Side-chain replacements in a nanobody against an archaeal CYTH domain-containing protein

The starting design was a 117-residue nanobody (VHH) with this sequence: QVQLVESGGGLVQSGDSLRLSCTASGRTESIFFMGWYRQAPGKRRELVADILMGGYIDYADSVKGRFTISRDNTKDTVYLQMNSLKPEDTAVYYCNAFASRDAQLYWGKGTQVTVSS

Its target was a CYTH domain-containing protein from Archaea, possibly a single domain of it: MPEHMEIERRFIVDGREAKPWRAVGEAVSIEQHYGVGEWLSVEGDTLTHGGEVVAALGEQQRRHLNEVSDWTTRLRRKNATYTLTYKSRLSKDTSLELEWTVASEMAEQLLENGPFPSVRKTRYVVTRPDGFIWEVDEFEGALAGLVLAEVELQSSDQLVTMPEWVGHEITGLGSWSNRALAETLARESA

Modelled complex:
Amino acid sequence: MPEHMEIERRFIVDGREAKPWRAVGEAVSIEQHYGVGEWLSVEGDTLTHGGEVVAALGEQQRRHLNEVSDWTTRLRRKNATYTLTYKSRLSKDTSLELEWTVASEMAEQLLENGPFPSVRKTRYVVTRPDGFIWEVDEFEGALAGLVLAEVELQSSDQLVTMPEWVGHEITGLGSWSNRALAETLARESA
Amino acid sequence: QVQLVESGGGLVQSGDSLRLSCTASGRTESIFFMGWYRQAPGKRRELVADILMGGYIDYADSVKGRFTISRDNTKDTVYLQMNSLKPEDTAVYYCNAFASRDAQLYWGKGTQVTVSS
Repeated sequence: MPEHMEIERRFIVDGREAKPWRAVGEAVSIEQHYGVGEWLSVEGDTLTHGGEVVAALGEQQRRHLNEVSDWTTRLRRKNATYTLTYKSRLSKDTSLELEWTVASEMAEQLLENGPFPSVRKTRYVVTRPDGFIWEVDEFEGALAGLVLAEVELQSSDQLVTMPEWVGHEITGLGSWSNRALAETLARESA
Repeated sequence: QVQLVESGGGLVQSGDSLRLSCTASGRTESIFFMGWYRQAPGKRRELVADILMGGYIDYADSVKGRFTISRDNTKDTVYLQMNSLKPEDTAVYYCNAFASRDAQLYWGKGTQVTVSS
């Protein structure tokens, strides 16, 4: 009965050849900033920044925030929308994720505490003939040329037909997480 | 424009150790990560260990505590120290590297490791 569970598999994609995922979806620019949770507090039913409300907490979200202490925290900008995510890895393919939409003014105030480790990427959402949804991320900047794909699952044992452009599986490898990539870039630029 | 040259494979007995090395040459200043994968007959290629330029390291569960990945001071050479080898470690071991300025993932040709019982 766990609410807020995400199950996914992750892969490297060879991005130097034909890019068929681009033909089936519109590009969405994404910017993700890590470690923002250091500046947030739980106060009753709310998540706050400097005493100002960032998000309202449901009962299940509050329970998870009390029970888990090893969150990866992220602020994502997608067009004009900001999403705050608390993510905790439960297994190689399964994570607990809590998410809230954040007002742009509050998100910008939170980002002023930076700089935060960050990545930029273009995401394409691809629905395959077998009904599975793939997210293909083309990284930008210093990681340009790196392409990773994720497929969202309903259970860990589902059989998935692999697209021809999928390479080696990297599911559960922490060094390939967006957080690890962002932190590595921050160290290289320092 | 990066080439990967592997060495150190061979035939050993169960319980022995081997050390693999992989040296990158060419435009190596932009290598962001290097790693080792392996493929046994009839199985899919799987990660063994990797190391990012920023110091992150991952190991497959099956090799944790027995294998150690490391990188030399120039960051052009990565090593895989394989201790307490088992017959199930028998595979072709491949080195890879991502060079960010080339926007390209490179693979070595692989080196055979065979562990007899």

All structures and binding outcomes here were computed, not measured. Residues are numbered sequentially along each chain, with no antibody scheme.

The nanobody sat against a helical stretch of the target, from G174 to E188, and the loops and strands beside it. CDR2 supplied most of the hydrogen bonds: binder D50 to target S175 and W176, G54 to target R187, Y56 to target E183, and D58 to target G174 and S175. In CDR1, F32 lay on a largely hydrophobic patch of target L143, L181, T184 and L185, while F33 met target W176. CDR3 reached target I12, A142, G145 and L146, and framework residues rested against target H168 and L173. This design was the first parent sequence, and a variant took over that role only if it came out ahead.

1. S100A left predicted binding about the same. In CDR3, S100 had formed a hydrogen bond to the backbone of target A142, whereas the alanine only grazed target A142 and A144. That bond appeared to be worth little, perhaps because water could satisfy the same groups. The parent sequence kept its serine.

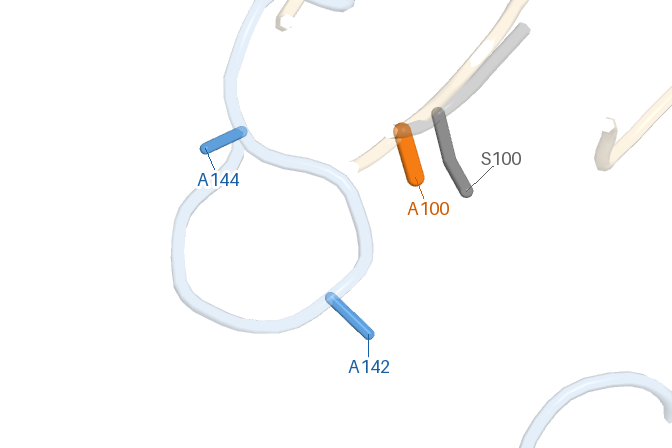
S100A beside target A142 and A144, with the old side chain in gray, the new one in orange and target residues in blue. Only one of the repeated predictions is pictured each time, with dashes for its possible hydrogen bonds; the discussion ignores those that don't recur across predictions.

2. With A103G, the modelled interface improved. This CDR3 position made only glancing contact with target R16, A144 and G145, both before and after, so the contacts did not explain the gain. Glycine allows backbone angles that alanine disfavors, and it may have let the loop settle more comfortably. The variant became the parent sequence.

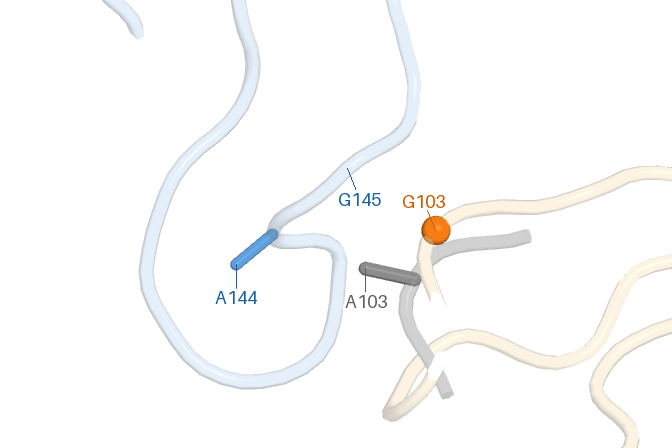
A103G next to target A144 and G145.

3. S100Y+G103L came out far behind in the prediction. Both small CDR3 residues had skimmed the target loop around A144, and with the larger pair the nanobody could not be placed reliably. Crowding near that loop was a plausible cause, although the step did not separate the two replacements. Neither was kept.

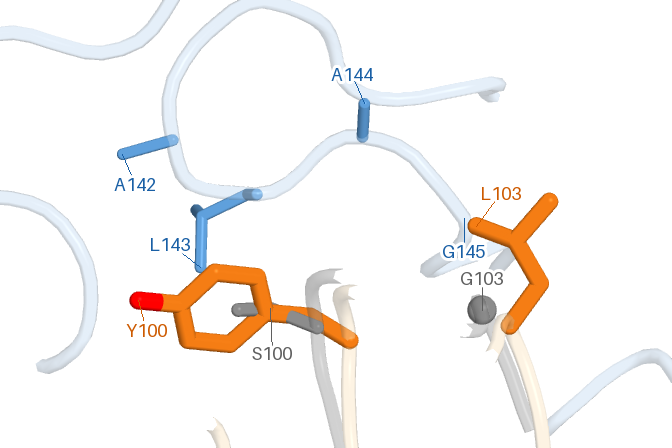
S100Y and G103L along the target loop from A142 to G145.

4. F33Y+F98G came out roughly level with the parent sequence in the prediction. In CDR1, Y33 stayed against target W176 and added a hydrogen bond to it, while removing the CDR3 ring at 98 ended that position's contact with target L146. Binder F32 picked up target L146 and W176, and binder Y56 traded its contact and hydrogen bond with target E183 for contact with target G174. Binder D50 also lost its bond to target W176. Gains and losses may have cancelled, and the parent sequence stayed as it was.

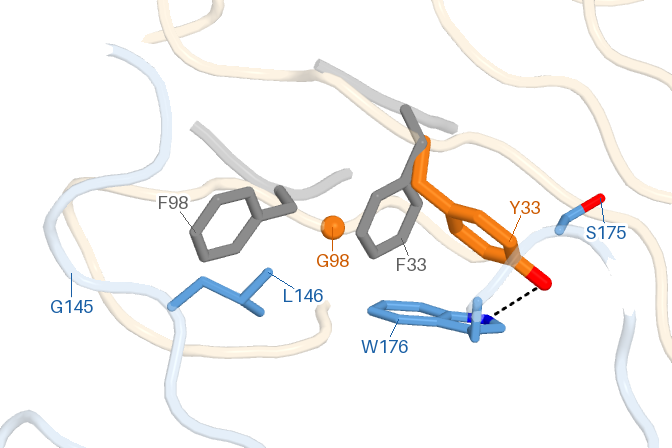
F33Y and F98G with target G145, L146, S175 and W176.

5. Predicted affinity fell sharply with G54S+D58T. In the parent sequence, the backbone of G54 had bonded to target R187. D58, also in CDR2, had nestled against target L173 to S175, bonding to the backbone of G174 and S175 and to the S175 side chain. The variant had no dependable binding arrangement. A carboxylate is well suited to the exposed backbone amides at the start of a helix, and threonine may have been a weak substitute, though losing the glycine could also have mattered. The pair was dropped.

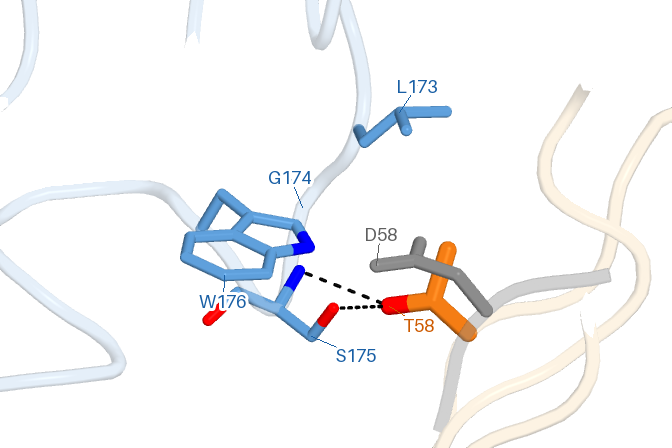
D58T facing target L173, G174, S175 and W176.

6. G103Y made a poorer predicted binder. The glycine had lain at the fringe of target R16, A144 and G145, and the tyrosine variant's placement was too uncertain to show new contacts. With glycine ahead of both alanine and tyrosine, and leucine part of a losing pair, this position seemed to favor minimal bulk or a flexible backbone. G103 was retained.

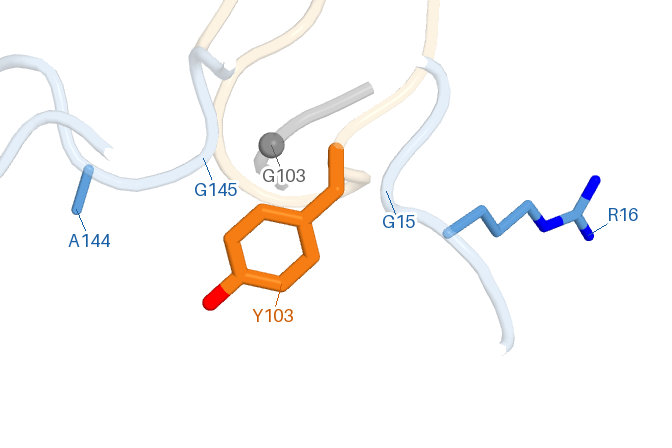
G103Y near target G15, R16, A144 and G145.

7. L52I+D58G was predicted to diminish binding greatly. Binder L52 had touched target S175, the same residue on which the hydrogen bonds of binder D58 centered. No trustworthy complex emerged, but glycine has no side chain with which to reproduce the aspartate's bonds. That loss was a likely contributor, while the effect of the differently branched isoleucine remained unknown. The parent sequence was unchanged.

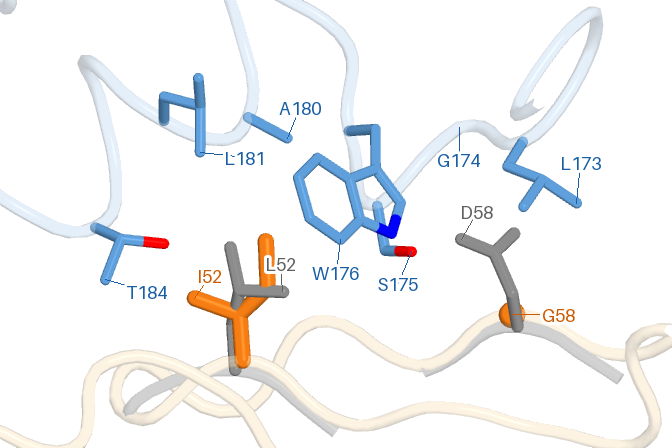
L52I and D58G with target L173 to W176, A180, L181 and T184.

8. The CDR2 pair M53L+Y56Q came out behind in the prediction. M53 had leaned on target E188, and Y56 had covered target S175, A180 and E183, with a hydrogen bond to the last. The variant's position on the target was unresolved. Glutamine can form hydrogen bonds but lacks a broad aromatic face, so reduced coverage of the helix was one possible explanation. Neither replacement went forward.

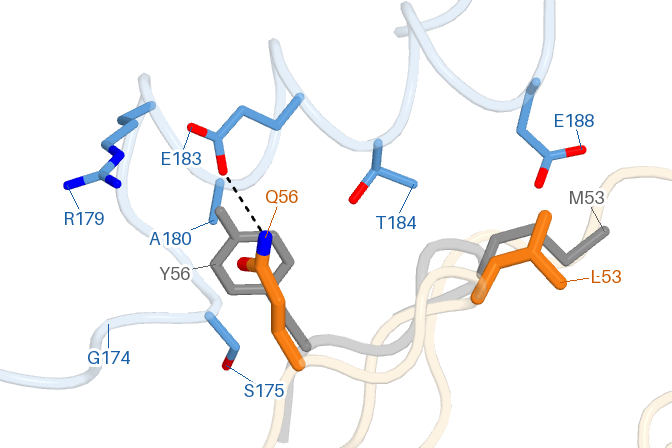
M53L and Y56Q along the target surface that includes S175, A180, E183 and E188.

9. Under D58L+F98W, the modelled interface deteriorated severely. Leucine is close to aspartate in shape but its side chain cannot accept hydrogen bonds from target G174 and S175. Tryptophan enlarged the CDR3 ring that had rested on target L146. Without a reliable structure the damage could not be apportioned, though it matched the earlier steps that removed binder D58. Both replacements were discarded.

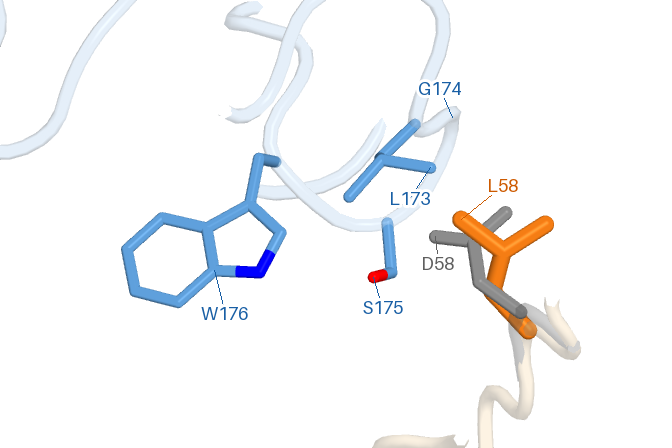
D58L beside target L173 to W176.

10. M53N+D58K was a far poorer predicted binder. Asparagine shortened the side chain that had reached target E188, and lysine put a long, positive group in place of the carboxylate at target G174 and S175. Again the binding arrangement was uncertain, and the parent sequence stood. Threonine, glycine, leucine and lysine at binder position 58 had each accompanied a large drop, which suggested that the aspartate was an anchor, although it had never been replaced alone.

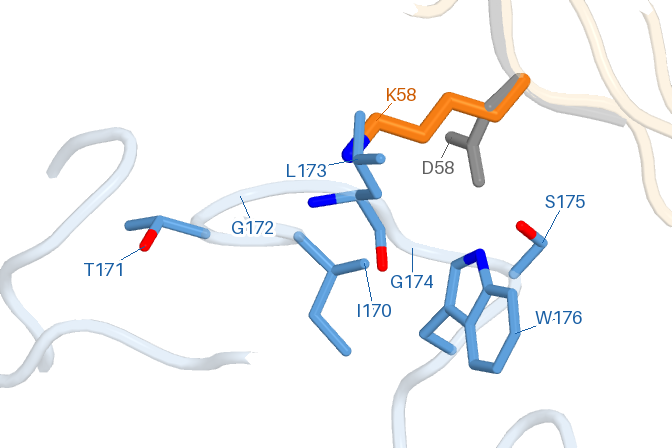
D58K, with the variant laid onto the earlier design's pose, beside target I170 to W176.

11. Predicted affinity rose sharply with Y56W+F98Y. In CDR2, W56 kept the tyrosine's contacts and a hydrogen bond to target E183, extended to target R179, and added a backbone hydrogen bond to target S175. In CDR3, Y98 remained on target L146 and also reached target I12 and W176. Elsewhere, binder M53 gained a backbone bond to target T184 and binder S100 met target L146, while binder L47 left target L173. The larger aromatics seemed to cover the surface more fully, though neither could be credited alone. Both entered the parent sequence.

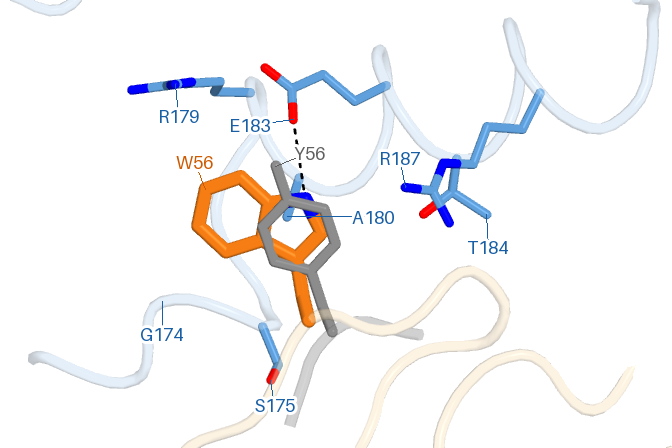
Y56W against the target surface that includes S175, R179, A180 and E183.

12. F33W+M53R was predicted to boost binding. In CDR1, W33 preserved the phenylalanine's contacts with target L146, W176 and L181 and formed hydrogen bonds to the backbone and side chain of target S175. In CDR2, R53 turned a simple contact with target E188 into a salt bridge, giving up the backbone bond to target T184. Binder L47 regained target L173, while binder W56 lost its bonds to target S175 and E183, and binder S100 loosened from target L146. A ring able to donate a hydrogen bond and a complementary charge apparently outweighed those losses between them. The pair was carried forward.

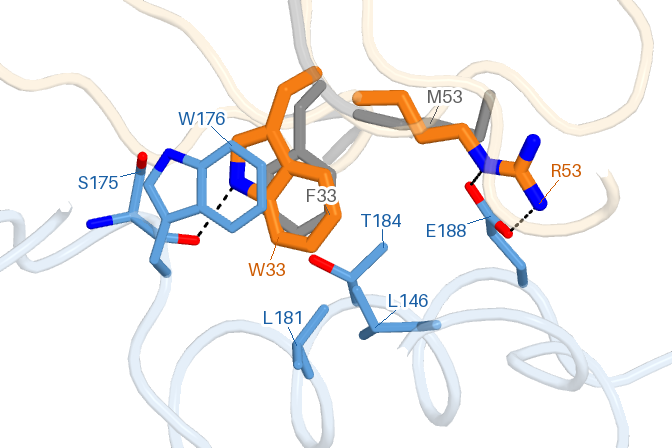
F33W and M53R with target L146, S175, W176, L181, T184 and E188.

13. With L52M+S100L, the modelled interface deteriorated. Binder L52 had by now been fitting against target S175, A180 and L181, whereas methionine touched target S175 and W176. Binder L100 made new hydrophobic contact with target L143 and L146. However, binder W33 lost target L146 and its bond to the target S175 backbone, and binder F32 lost target L185. The added CDR3 contact seemed not to repay the disturbance in CDR1 and CDR2, and the variant was set aside.

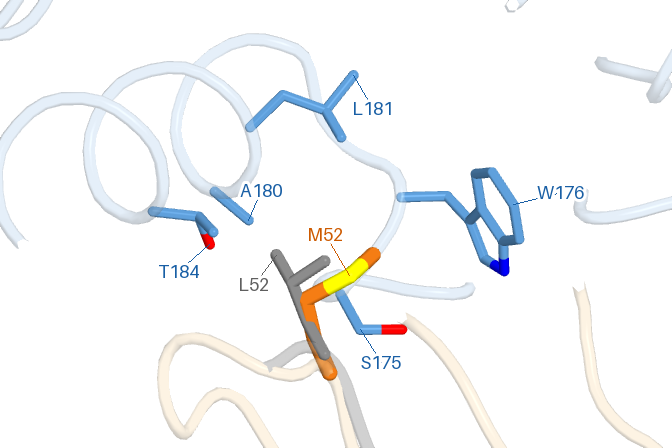
L52M among target S175, W176, A180, L181 and T184.

14. L52V+G55S came out behind in the prediction. The shorter valine held on to target S175 but no longer reached target A180 or L181. Binder S55 bonded to target T184, where glycine had made no lasting contact, and binder W56 recovered its bond to target E183. In exchange, the bonds from binder W33 to the target S175 side chain and from binder G54 to target R187 disappeared. With hydrogen bonds merely traded, looser hydrophobic fit or an altered CDR2 turn may have decided the result. Neither replacement was adopted.

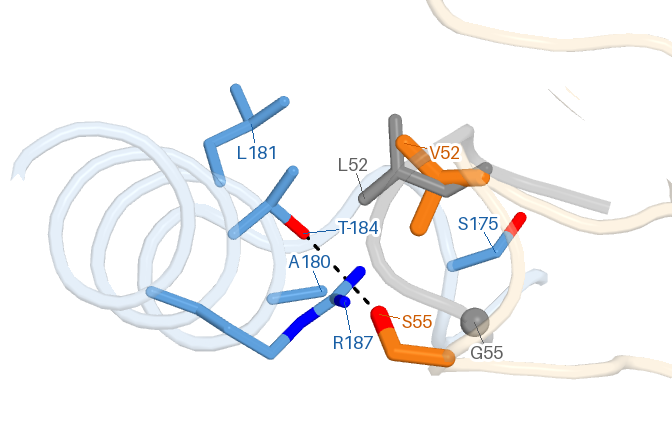
L52V and G55S with target S175, A180, L181, T184 and R187.

15. Predicted affinity fell with W33S+W56A. Binder S33 touched only target W176, and binder A56 only target S175, so most of the surface under the two tryptophans was uncovered. Binder F32 shifted from target L185 to target L146, W176 and L181, perhaps partly filling the gap. Binder D50 lost its bond to target S175, and binder L52 lost target A180. The result was consistent with a role for the large rings, and both stayed in the parent sequence.

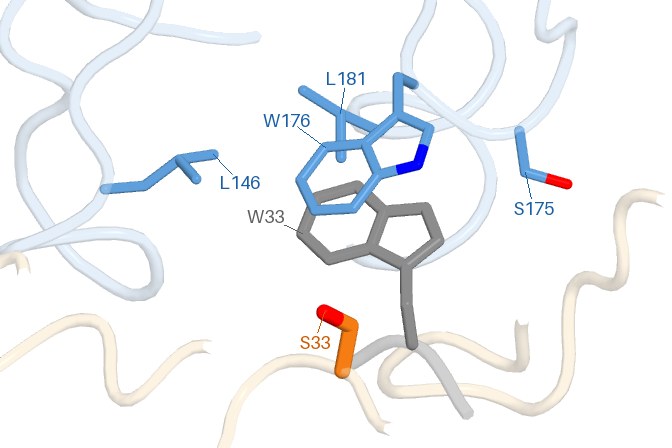
W33S beside target L146, S175, W176 and L181.

The best design overall was the one from step 12, carrying F33W+M53R+Y56W+F98Y+A103G. It came out far ahead of the starting design in the prediction, and its interface was modelled with confidence.

Final sequence: QVQLVESGGGLVQSGDSLRLSCTASGRTESIFWMGWYRQAPGKRRELVADILRGGWIDYADSVKGRFTISRDNTKDTVYLQMNSLKPEDTAVYYCNAYASRDGQLYWGKGTQVTVSS

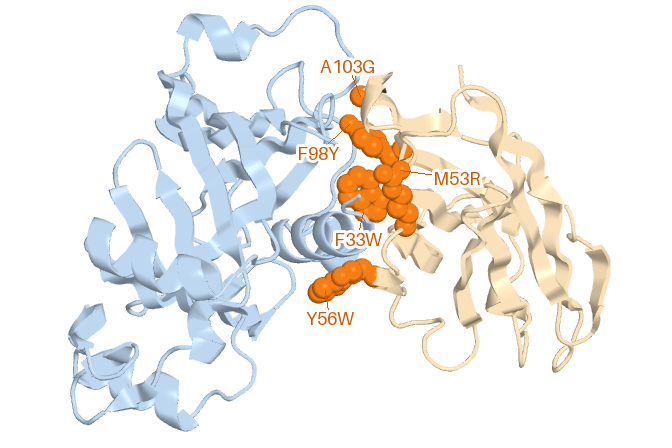
The whole final complex, with the target in pale blue, the binder in pale orange and the side chains that differ from the start as orange spheres.

The predictions favored a binder that surrounded target S175 and W176 with hydrogen-bonding groups and covered the neighboring surface with aromatic rings. Aspartate at binder position 58 appeared central, supported by D50, which was never varied. Tryptophan suited binder position 33, between target L146, S175 and L181, and position 56, along target R179, A180 and E183. Leucine at 52 fitted against target A180 and L181, arginine at 53 paired with target E188, and tyrosine at 98 spanned target I12, L146 and W176. These preferences came from paired replacements, so their individual weights remained uncertain. Glycine at binder position 103 was favored on its own, and in the final model its backbone bonded to that of target G15.

The predictions went against variants that removed binder D58, put bulk at 103, exchanged L52, shrank the ring at 56, or replaced the CDR2 glycines at 54 or 55, and no replacement at 100 accompanied a gain. New contacts at the rim were not favored when they came with a weaker fit around target S175 and the helical stretch beyond it.